Engineer: The target is PTS cellobiose transporter subunit IIB: MKRALIICAGGMSSSLIAKKTTDYLQGKGKDIELDATSQSQGAKMIEKDEFDLYLVSPQTKMYFSSLEKAANKKGKPIVNIPPQAYVPIPMGIEKMAKLVENNI

The starting minibinder is: GYDYERIVDRAEEEFRDMVEILEEYIGKGKMSEDAARIVARQAIEGYLENMDPRLRRRLSEEDIERATRLMLRRARRRAHR

Predicted starting complex, target first:
């Protein structure tokens, strides 16, 4: 199983997007799981090295450079999530799933 | 109470691209009430967590909901302009 981590501003909405995207990908037969964490925990979670891809939410894009440094030290890809992929409707979840598949 | 208008002003300035997506999808009928609330709340929480964390710590869940509802009300008005 491959795992991706959304680094976000916090709150339960990021867990919802992670769950909906996981369900979508696994419904397509992809062995991929998404999880979410807050920006304040982002570098710590990258250091744990338990994920294959890091995704930076639109609300936390200002932290991308510092998170990128941490991910690069672990040799892991990290990308910004475009706003259209961070919307909990079917079109948004499909865009998020494509982003994950293209970068994981 | 808190200055919810100022909170929403700052969140909209910081996350203009998200607000534009919210307005577009509301106007096109592509967004449920619950999905719209989630997007608006993400912008509010993002501003508070990143730019005003001291204020964030003082705000209750009800305060966040009030700011979210205000942002939604503005977005609906703009979507139908």
């Amino acid at each position: 199983m491959k795992r991706a981590l959304i680094i976000c501003a916090g709150g339960m909405s990021s867990s919802l997007i992670a769950k909906k995207t996981t369900d979508y990908l696994q419904g397509k037969g992809k062995d991929i799981e998404l999880d979410a964490t807050s920006q304040s925990q982002g570098a710590k979670m990258i250091e744990k090295d338990e994920f294959d891809l890091y995704l930076v939410s639109p609300q936390t894009k200002m932290y991308f450079s510092s998170l990128e440094k941490a991910a690069n030290k672990k040799g892991k890809p990290i990308v910004n999530i475009p706003p259209q992929a961070y919307v909990p409707i079917p079109m948004g979840i499909e865009k998020m799933a494509k982003l994950v598949e293209n970068n994981i | 109470g808190y200055d919810y208008e100022r909170i929403v002003d700052r969140a909209e300035e910081e996350f203009r691209d998200m607000v534009e997506i919210l307005e577009e999808y509301i106007g096109k009928g592509k967004m449920s009430e619950d999905a719209a609330r989630i997007v608006a709340r993400q912008a509010i929480e993002g501003y508070l967590e990143n730019m005003d964390p001291r204020l964030r710590r003082r705000l209750s869940e009800e305060d966040i909901e009030r700011a979210t509802r205000l942002m939604l009300r503005r977005a609906r008005r703009r979507a139908h302009r």

Every structure and binding verdict here is computed rather than measured.

Is the interaction with the target likely to be reinforced by D17W+N50I?

Analyst: No, it is predicted to stay about the same, so the parent sequence is kept. Binder Trp17 trades the aspartate's salt bridge to target Lys61 for packing against target Pro58 and Gln59. Binder Ile50 meets target Ala9 but cannot make the asparagine's hydrogen bond to the target's Gln59 backbone. New packing may offset the lost polar bonds.

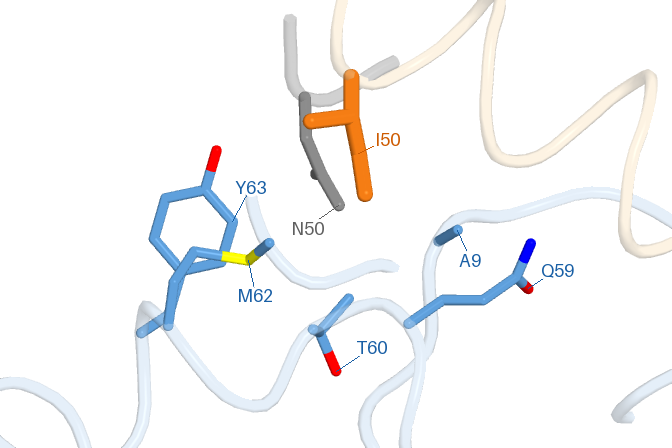
N50I, with the old side chain gray, the new one orange, and target residues including Ala9 and Gln59 blue. Here and below, any dashes link polar atoms that lie close in one sampled model; the description keeps to bonds found in a majority of the models.

Engineer: How do you rate Q42G+N50F as a modification?

Analyst: Harmful to predicted binding. In the parent sequence, Gln42 hydrogen-bonds to target Ser13 and rests against target Tyr86. Glycine removes that side chain, and phenylalanine removes the amide of binder Asn50. The variant has no reliable pose, and either replacement could be responsible.

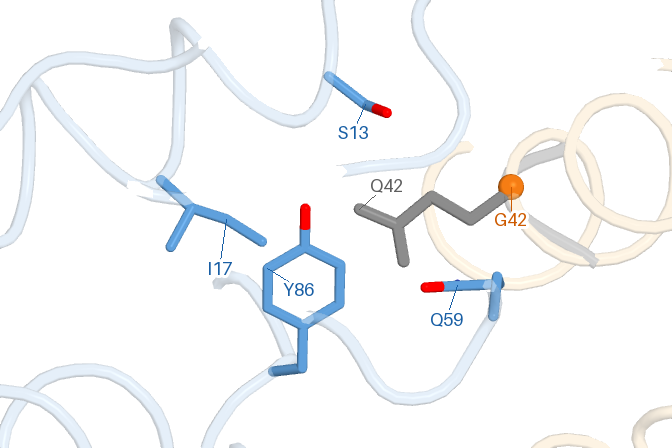
Q42G overlaid on the parent's pose, with target Ser13, Gln59 and Tyr86.

Engineer: Say we put A35F into the binder. Gain, loss, or no real change?

Analyst: A large predicted loss. Binder Ala35, on helix 3, only grazes Pro88 and Ile89 in a target loop. With phenylalanine there, no convincing complex emerges. I infer that the helix sits too close to the loop to admit a ring.

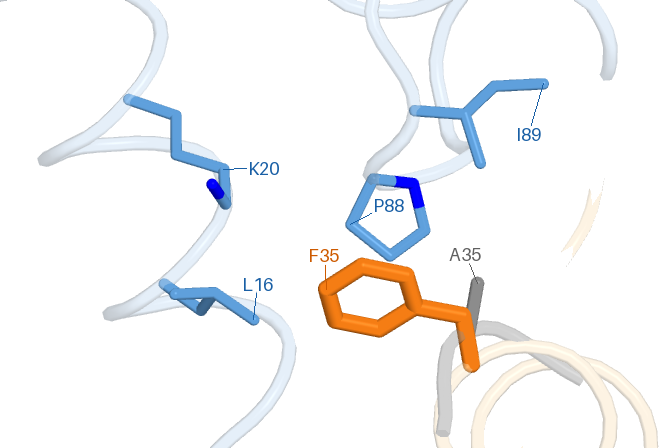
A35F with target Leu16, Lys20, Pro88 and Ile89.

Engineer: Up, down, or flat: how does A35D affect binding?

Analyst: Down, by prediction, and its placement is uncertain. Aspartate is smaller than phenylalanine but still larger than alanine, and it would bring a charge beside the target's nonpolar Pro88 and Ile89. Both results suggest a site suited to a small, uncharged residue.

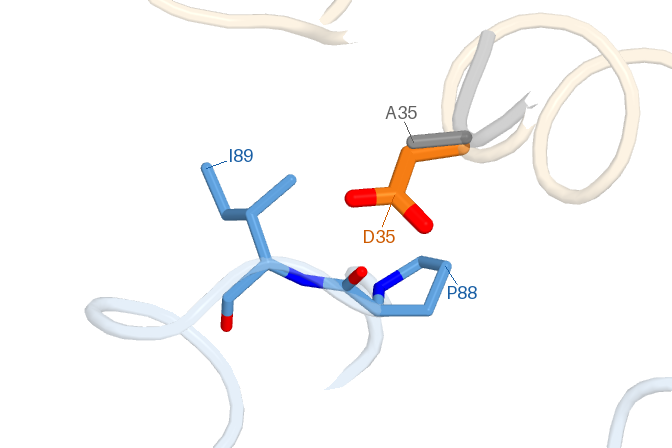
A35D overlaid on the parent's pose, with target Pro88 and Ile89.

Engineer: Is binding better after A35F+N50D, or not?

Analyst: No, it is predicted to be far worse, with no dependable pose. Aspartate cannot donate a hydrogen bond to the target's Gln59 backbone as binder Asn50 can. However, A35F alone already causes a large loss, so this step says little about N50D.

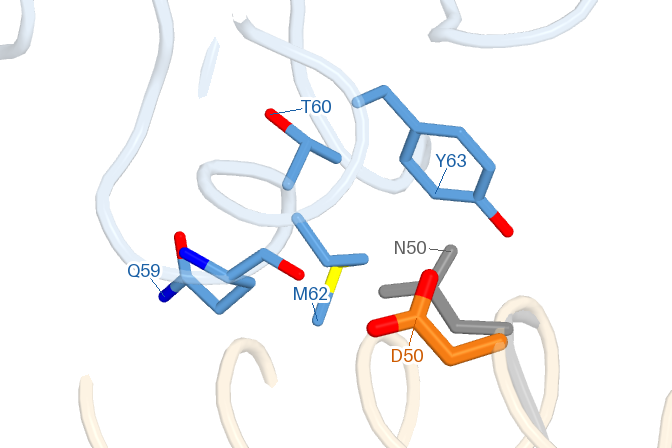
N50D overlaid on the parent's pose, with target Gln59, Met62 and Tyr63.

Engineer: Is Q42G+G46H likely to reinforce the interaction?

Analyst: No, it is expected to undermine it. Binder position 42 loses the side chain that reaches target Ser13 and Tyr86. Binder Gly46 lies just within reach of target Ala9 and Gln59, where histidine may be crowded, though there is no trustworthy pose to confirm it.

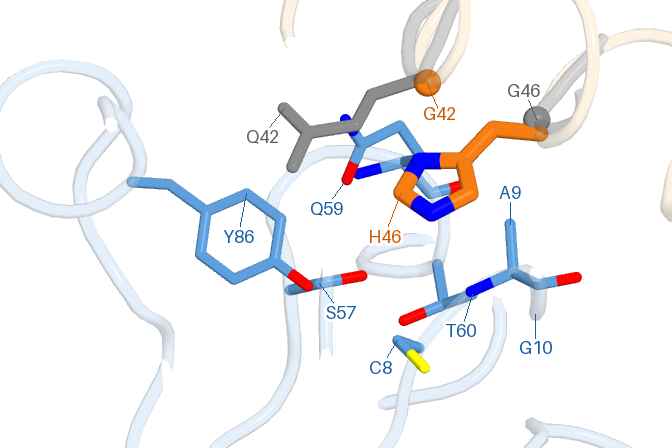
Q42G+G46H overlaid on the parent's pose, with target Ala9, Gln59 and Tyr86.

Engineer: Rate E49L for its effect on binding.

Analyst: Beneficial, the prediction says, and it joins the parent sequence. Binder Glu49, on helix 3, hardly reaches target Ala9, whereas leucine packs against it. A hydrocarbon side chain is plausibly a better neighbor than a carboxylate for alanine's methyl group.

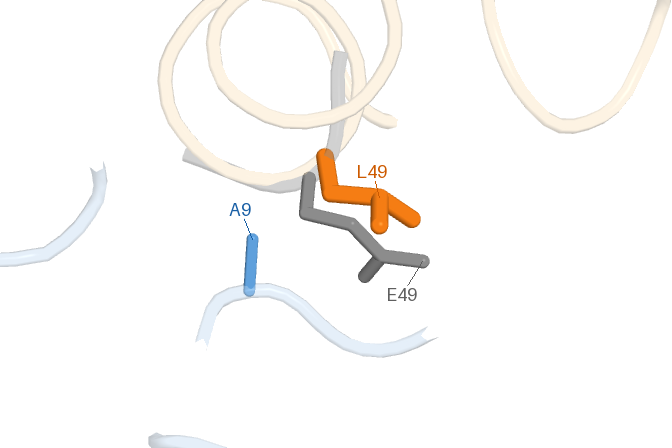
E49L with target Ala9.

Engineer: Suppose we introduce F15G+N50F. Gain, loss, or no real change?

Analyst: A large computed loss, leaving the binder's placement unresolved. In the current parent sequence, loop residue Phe15 lies against target Gln59 and Met62, while Asn50 hydrogen-bonds to target Tyr63. The pair removes both the ring and the amide that hold this patch, so I cannot divide the blame.

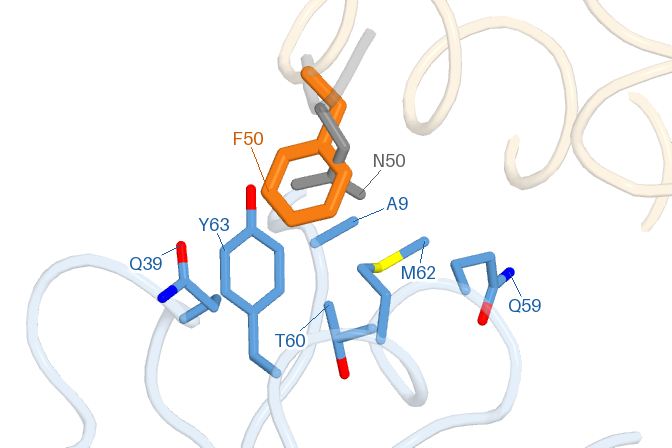
N50F with target Gln59, Met62 and Tyr63.

Engineer: Does D17E+G46A send binding up, down, or leave it flat?

Analyst: Down, as modelled. Binder Glu17 still touches target Pro83 but loses the salt bridge to target Lys61, despite keeping the charge. Binder Ala46 now presses on target Gln59, while binder Tyr25 and Val39 lose contact with target Val87. The binder may be shifting, through either replacement.

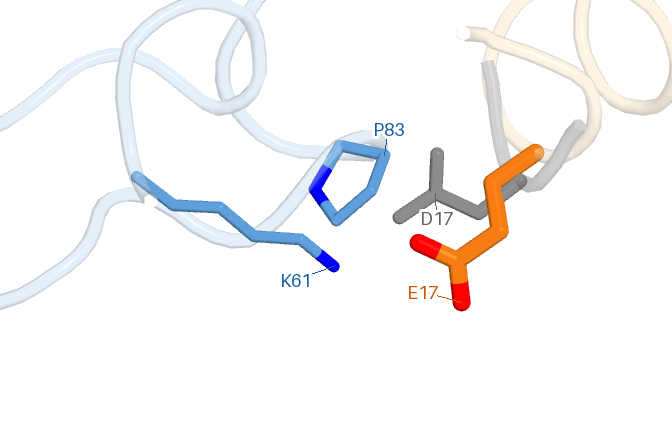
D17E with target Lys61 and Pro83.

Engineer: Is binding better with A35Q+N50F, or not?

Analyst: No, the prediction is much worse and offers no credible pose. Glutamine adds bulk at binder position 35, beside target Pro88 and Ile89, which fits the earlier suspicion of crowding. Losing the hydrogen bond from binder Asn50 to target Tyr63 may contribute too.

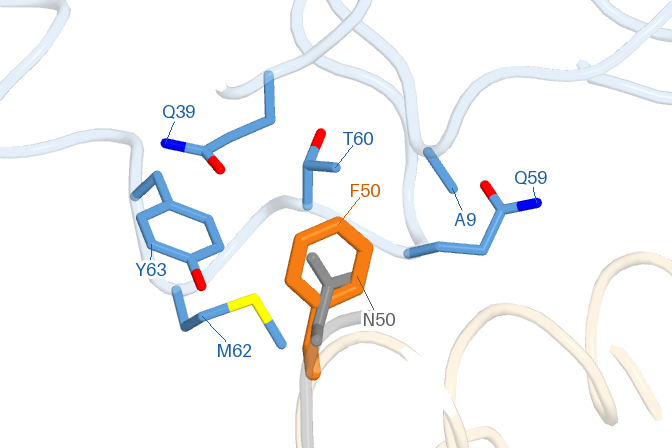
N50F with target Ala9, Gln59 and Tyr63.

Engineer: Would Y25H+I38L be likely to reinforce the interaction?

Analyst: No, it is predicted to undermine it severely. Binder Tyr25 covers target Val87 and Ile89, and binder Ile38 meets target Pro88. Histidine is smaller and more polar, and leucine branches differently, so either might spoil the fit to this nonpolar loop. The variant cannot be placed reliably.

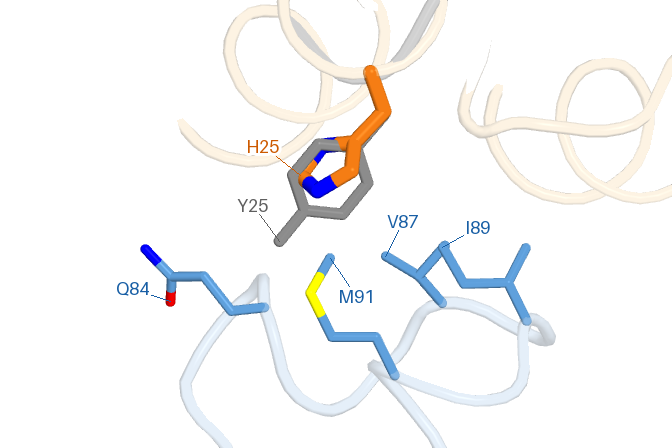
Y25H overlaid on the parent's pose, with target Val87, Ile89 and Met91.

Engineer: What is your rating of F15Y+Q42G?

Analyst: Neutral for predicted binding, so it is not adopted. Binder Tyr15 adds a hydrogen bond to the target's Gln59 backbone, though it leaves target Met62. Binder Gly42 gives up target Ser13 and Tyr86, while binder Ile38 picks up contact with that serine. These gains may compensate for the missing glutamine.

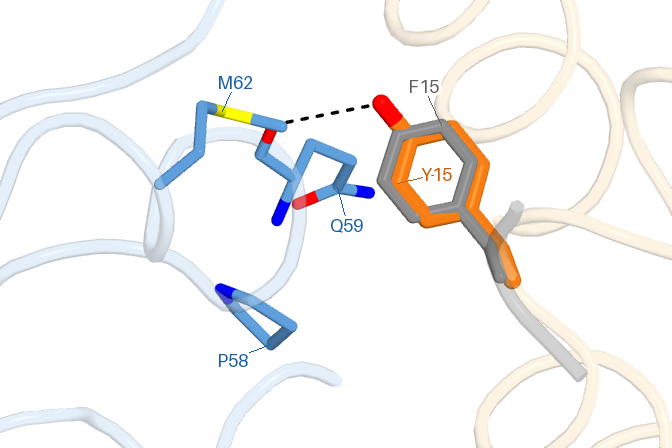
F15Y with target Pro58, Gln59 and Met62.

Engineer: Say we build in V39L+Q42H. Gain, loss, or no real change?

Analyst: A large expected loss. Binder Val39 sits against target Val87, where a longer leucine may not fit. One helical turn away, a rigid histidine may fail to reproduce binder Gln42's hydrogen bond to target Ser13. Without a firm pose, both ideas remain conjecture.

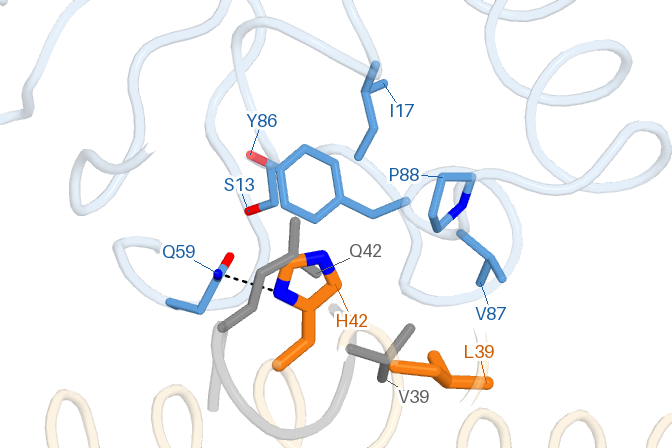
V39L+Q42H with target Ser13, Tyr86, Val87 and Pro88.

Engineer: Up, down, or flat for D17N+V39E?

Analyst: Sharply down in the prediction, with no settled binding geometry. Asparagine at binder position 17 lacks the charge that pairs with target Lys61. Glutamate at binder position 39 would put a charge against target Val87, and burying an unpaired charge is generally costly.

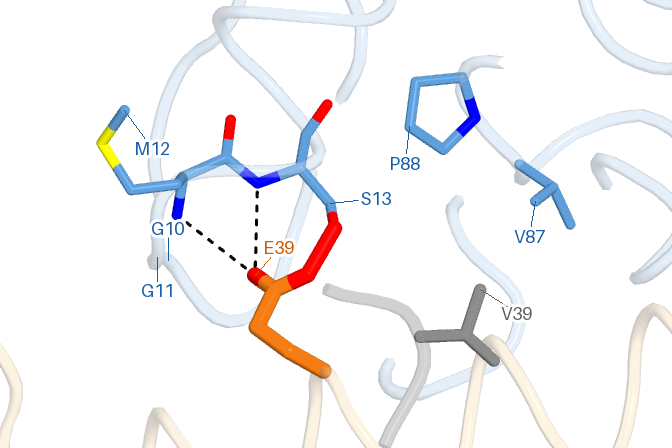
V39E with target Ser13, Val87 and Pro88.

Engineer: Is binding better after F15Y+D17E, or not?

Analyst: Better, yes, by prediction, and both replacements enter the parent sequence. Binder Tyr15 again hydrogen-bonds to the target's Gln59 backbone, and binder Glu17 again lacks the salt bridge. Binder Ile21, Ile38 and Asn50 gain packing with target Pro83, Ser13 and Met62, respectively. The tyrosine hydroxyl is a plausible contributor, but neither replacement appears alone, and each fares differently with another partner.

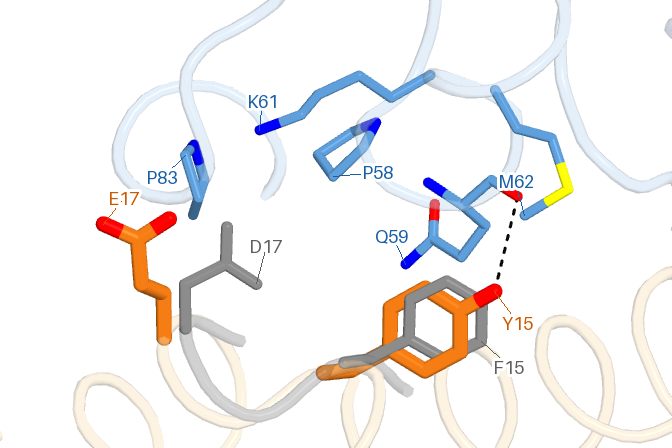
F15Y+D17E with target Gln59, Lys61, Met62 and Pro83.

Engineer: Is the interaction likely to be reinforced by Q42T+N50F?

Analyst: No, it is computed to weaken. Binder Thr42 touches target Gln59 and Tyr86, and binder Phe50 lies against target Gln59, Thr60 and Tyr63. However, the old amides' hydrogen bonds to target Ser13, Gln59 and Tyr63 disappear, and binder Leu49 leaves target Ala9. The new packing apparently does not cover those losses.

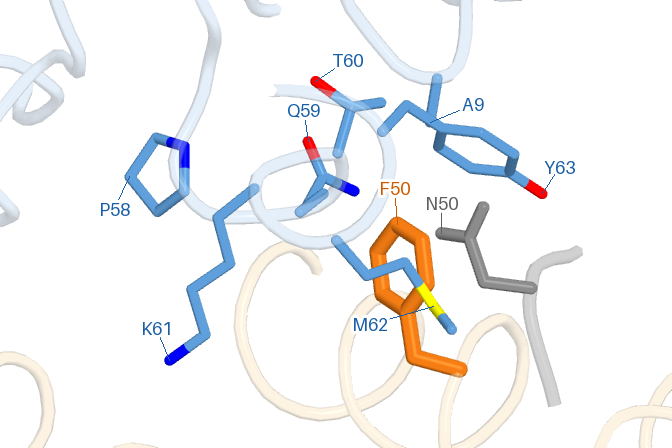
N50F with target Gln59, Thr60 and Tyr63.

Engineer: Rate E17I+M18Q as a modification.

Analyst: Beneficial to modelled binding, so this becomes the parent sequence. On binder helix 2, Ile17 keeps the contact with target Pro83, and Gln18 joins it there, whereas methionine touched target Pro58. Isoleucine may suit the proline ring better than glutamate does. Still, the contacts do not fully explain the gain, since some vanish, including binder Asn50's hydrogen bond to target Tyr63.

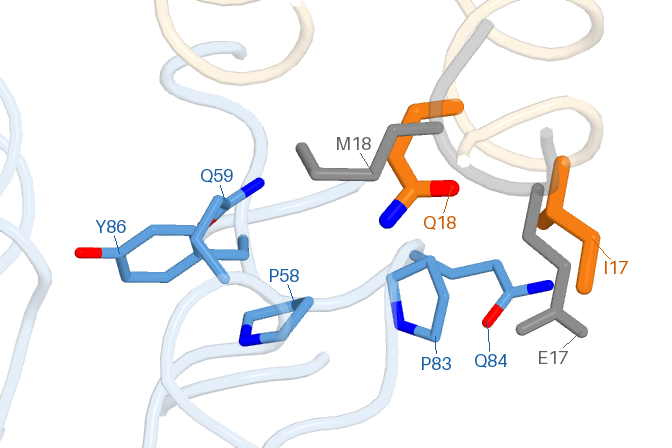
E17I+M18Q with target Pro58, Pro83 and Gln84.

Engineer: Suppose we make Q18H+Q42N. Gain, loss, or no real change?

Analyst: A large predicted loss. Binder His18 stays against target Pro83. Binder Asn42, a methylene shorter than glutamine, hydrogen-bonds to target Gln59 instead of Ser13, and binder Tyr15 no longer packs against that Gln59. The shorter reach may matter, but these changes do not clearly account for so large a drop.

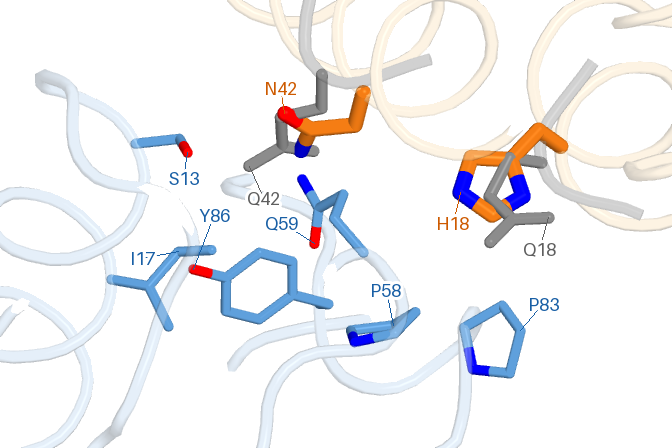
Q18H+Q42N with target Ser13, Gln59, Pro83 and Tyr86.

Engineer: Which design is best overall?

Analyst: The one carrying F15Y+D17I+M18Q+E49L, which is predicted to bind far better than the start, with a confidently modelled interface: GYDYERIVDRAEEEYRIQVEILEEYIGKGKMSEDAARIVARQAIEGYLLNMDPRLRRRLSEEDIERATRLMLRRARRRAHR

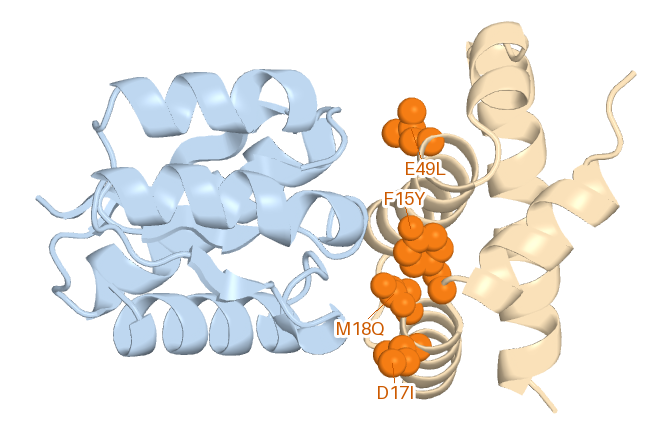
The final complex, with the target pale blue, the binder pale orange, and side chains that differ from the start as orange spheres.

Engineer: What does this target want from a binder?

Analyst: The predictions favor close, mostly nonpolar packing along the target's stretch from Pro83 to Met91. Binder Ile17, Gln18 and Ile21 gather at target Pro83, binder Tyr25 and Met31 cover target Ile89, and binder Ala35 and Ile38 meet target Pro88. The salt bridge to target Lys61 appears dispensable.

They also favor well-placed amides: binder Gln42 reaching target Ser13, and binder Asn50 reaching the target's Gln59 backbone. Variants replacing either one at best break even, though always alongside another replacement. An aromatic ring at binder position 15, tyrosine in the best design, suits target Gln59. Leucine at binder position 49 is the only replacement predicted to help on its own, although its contact with target Ala9 is not evident in the final model.

Above all, the predictions argue against bulk or charge at binder position 35. On the weaker evidence of paired replacements, they also discourage enlarging binder Val39 or Gly46, altering binder Tyr25 and Ile38, or stripping the ring from position 15.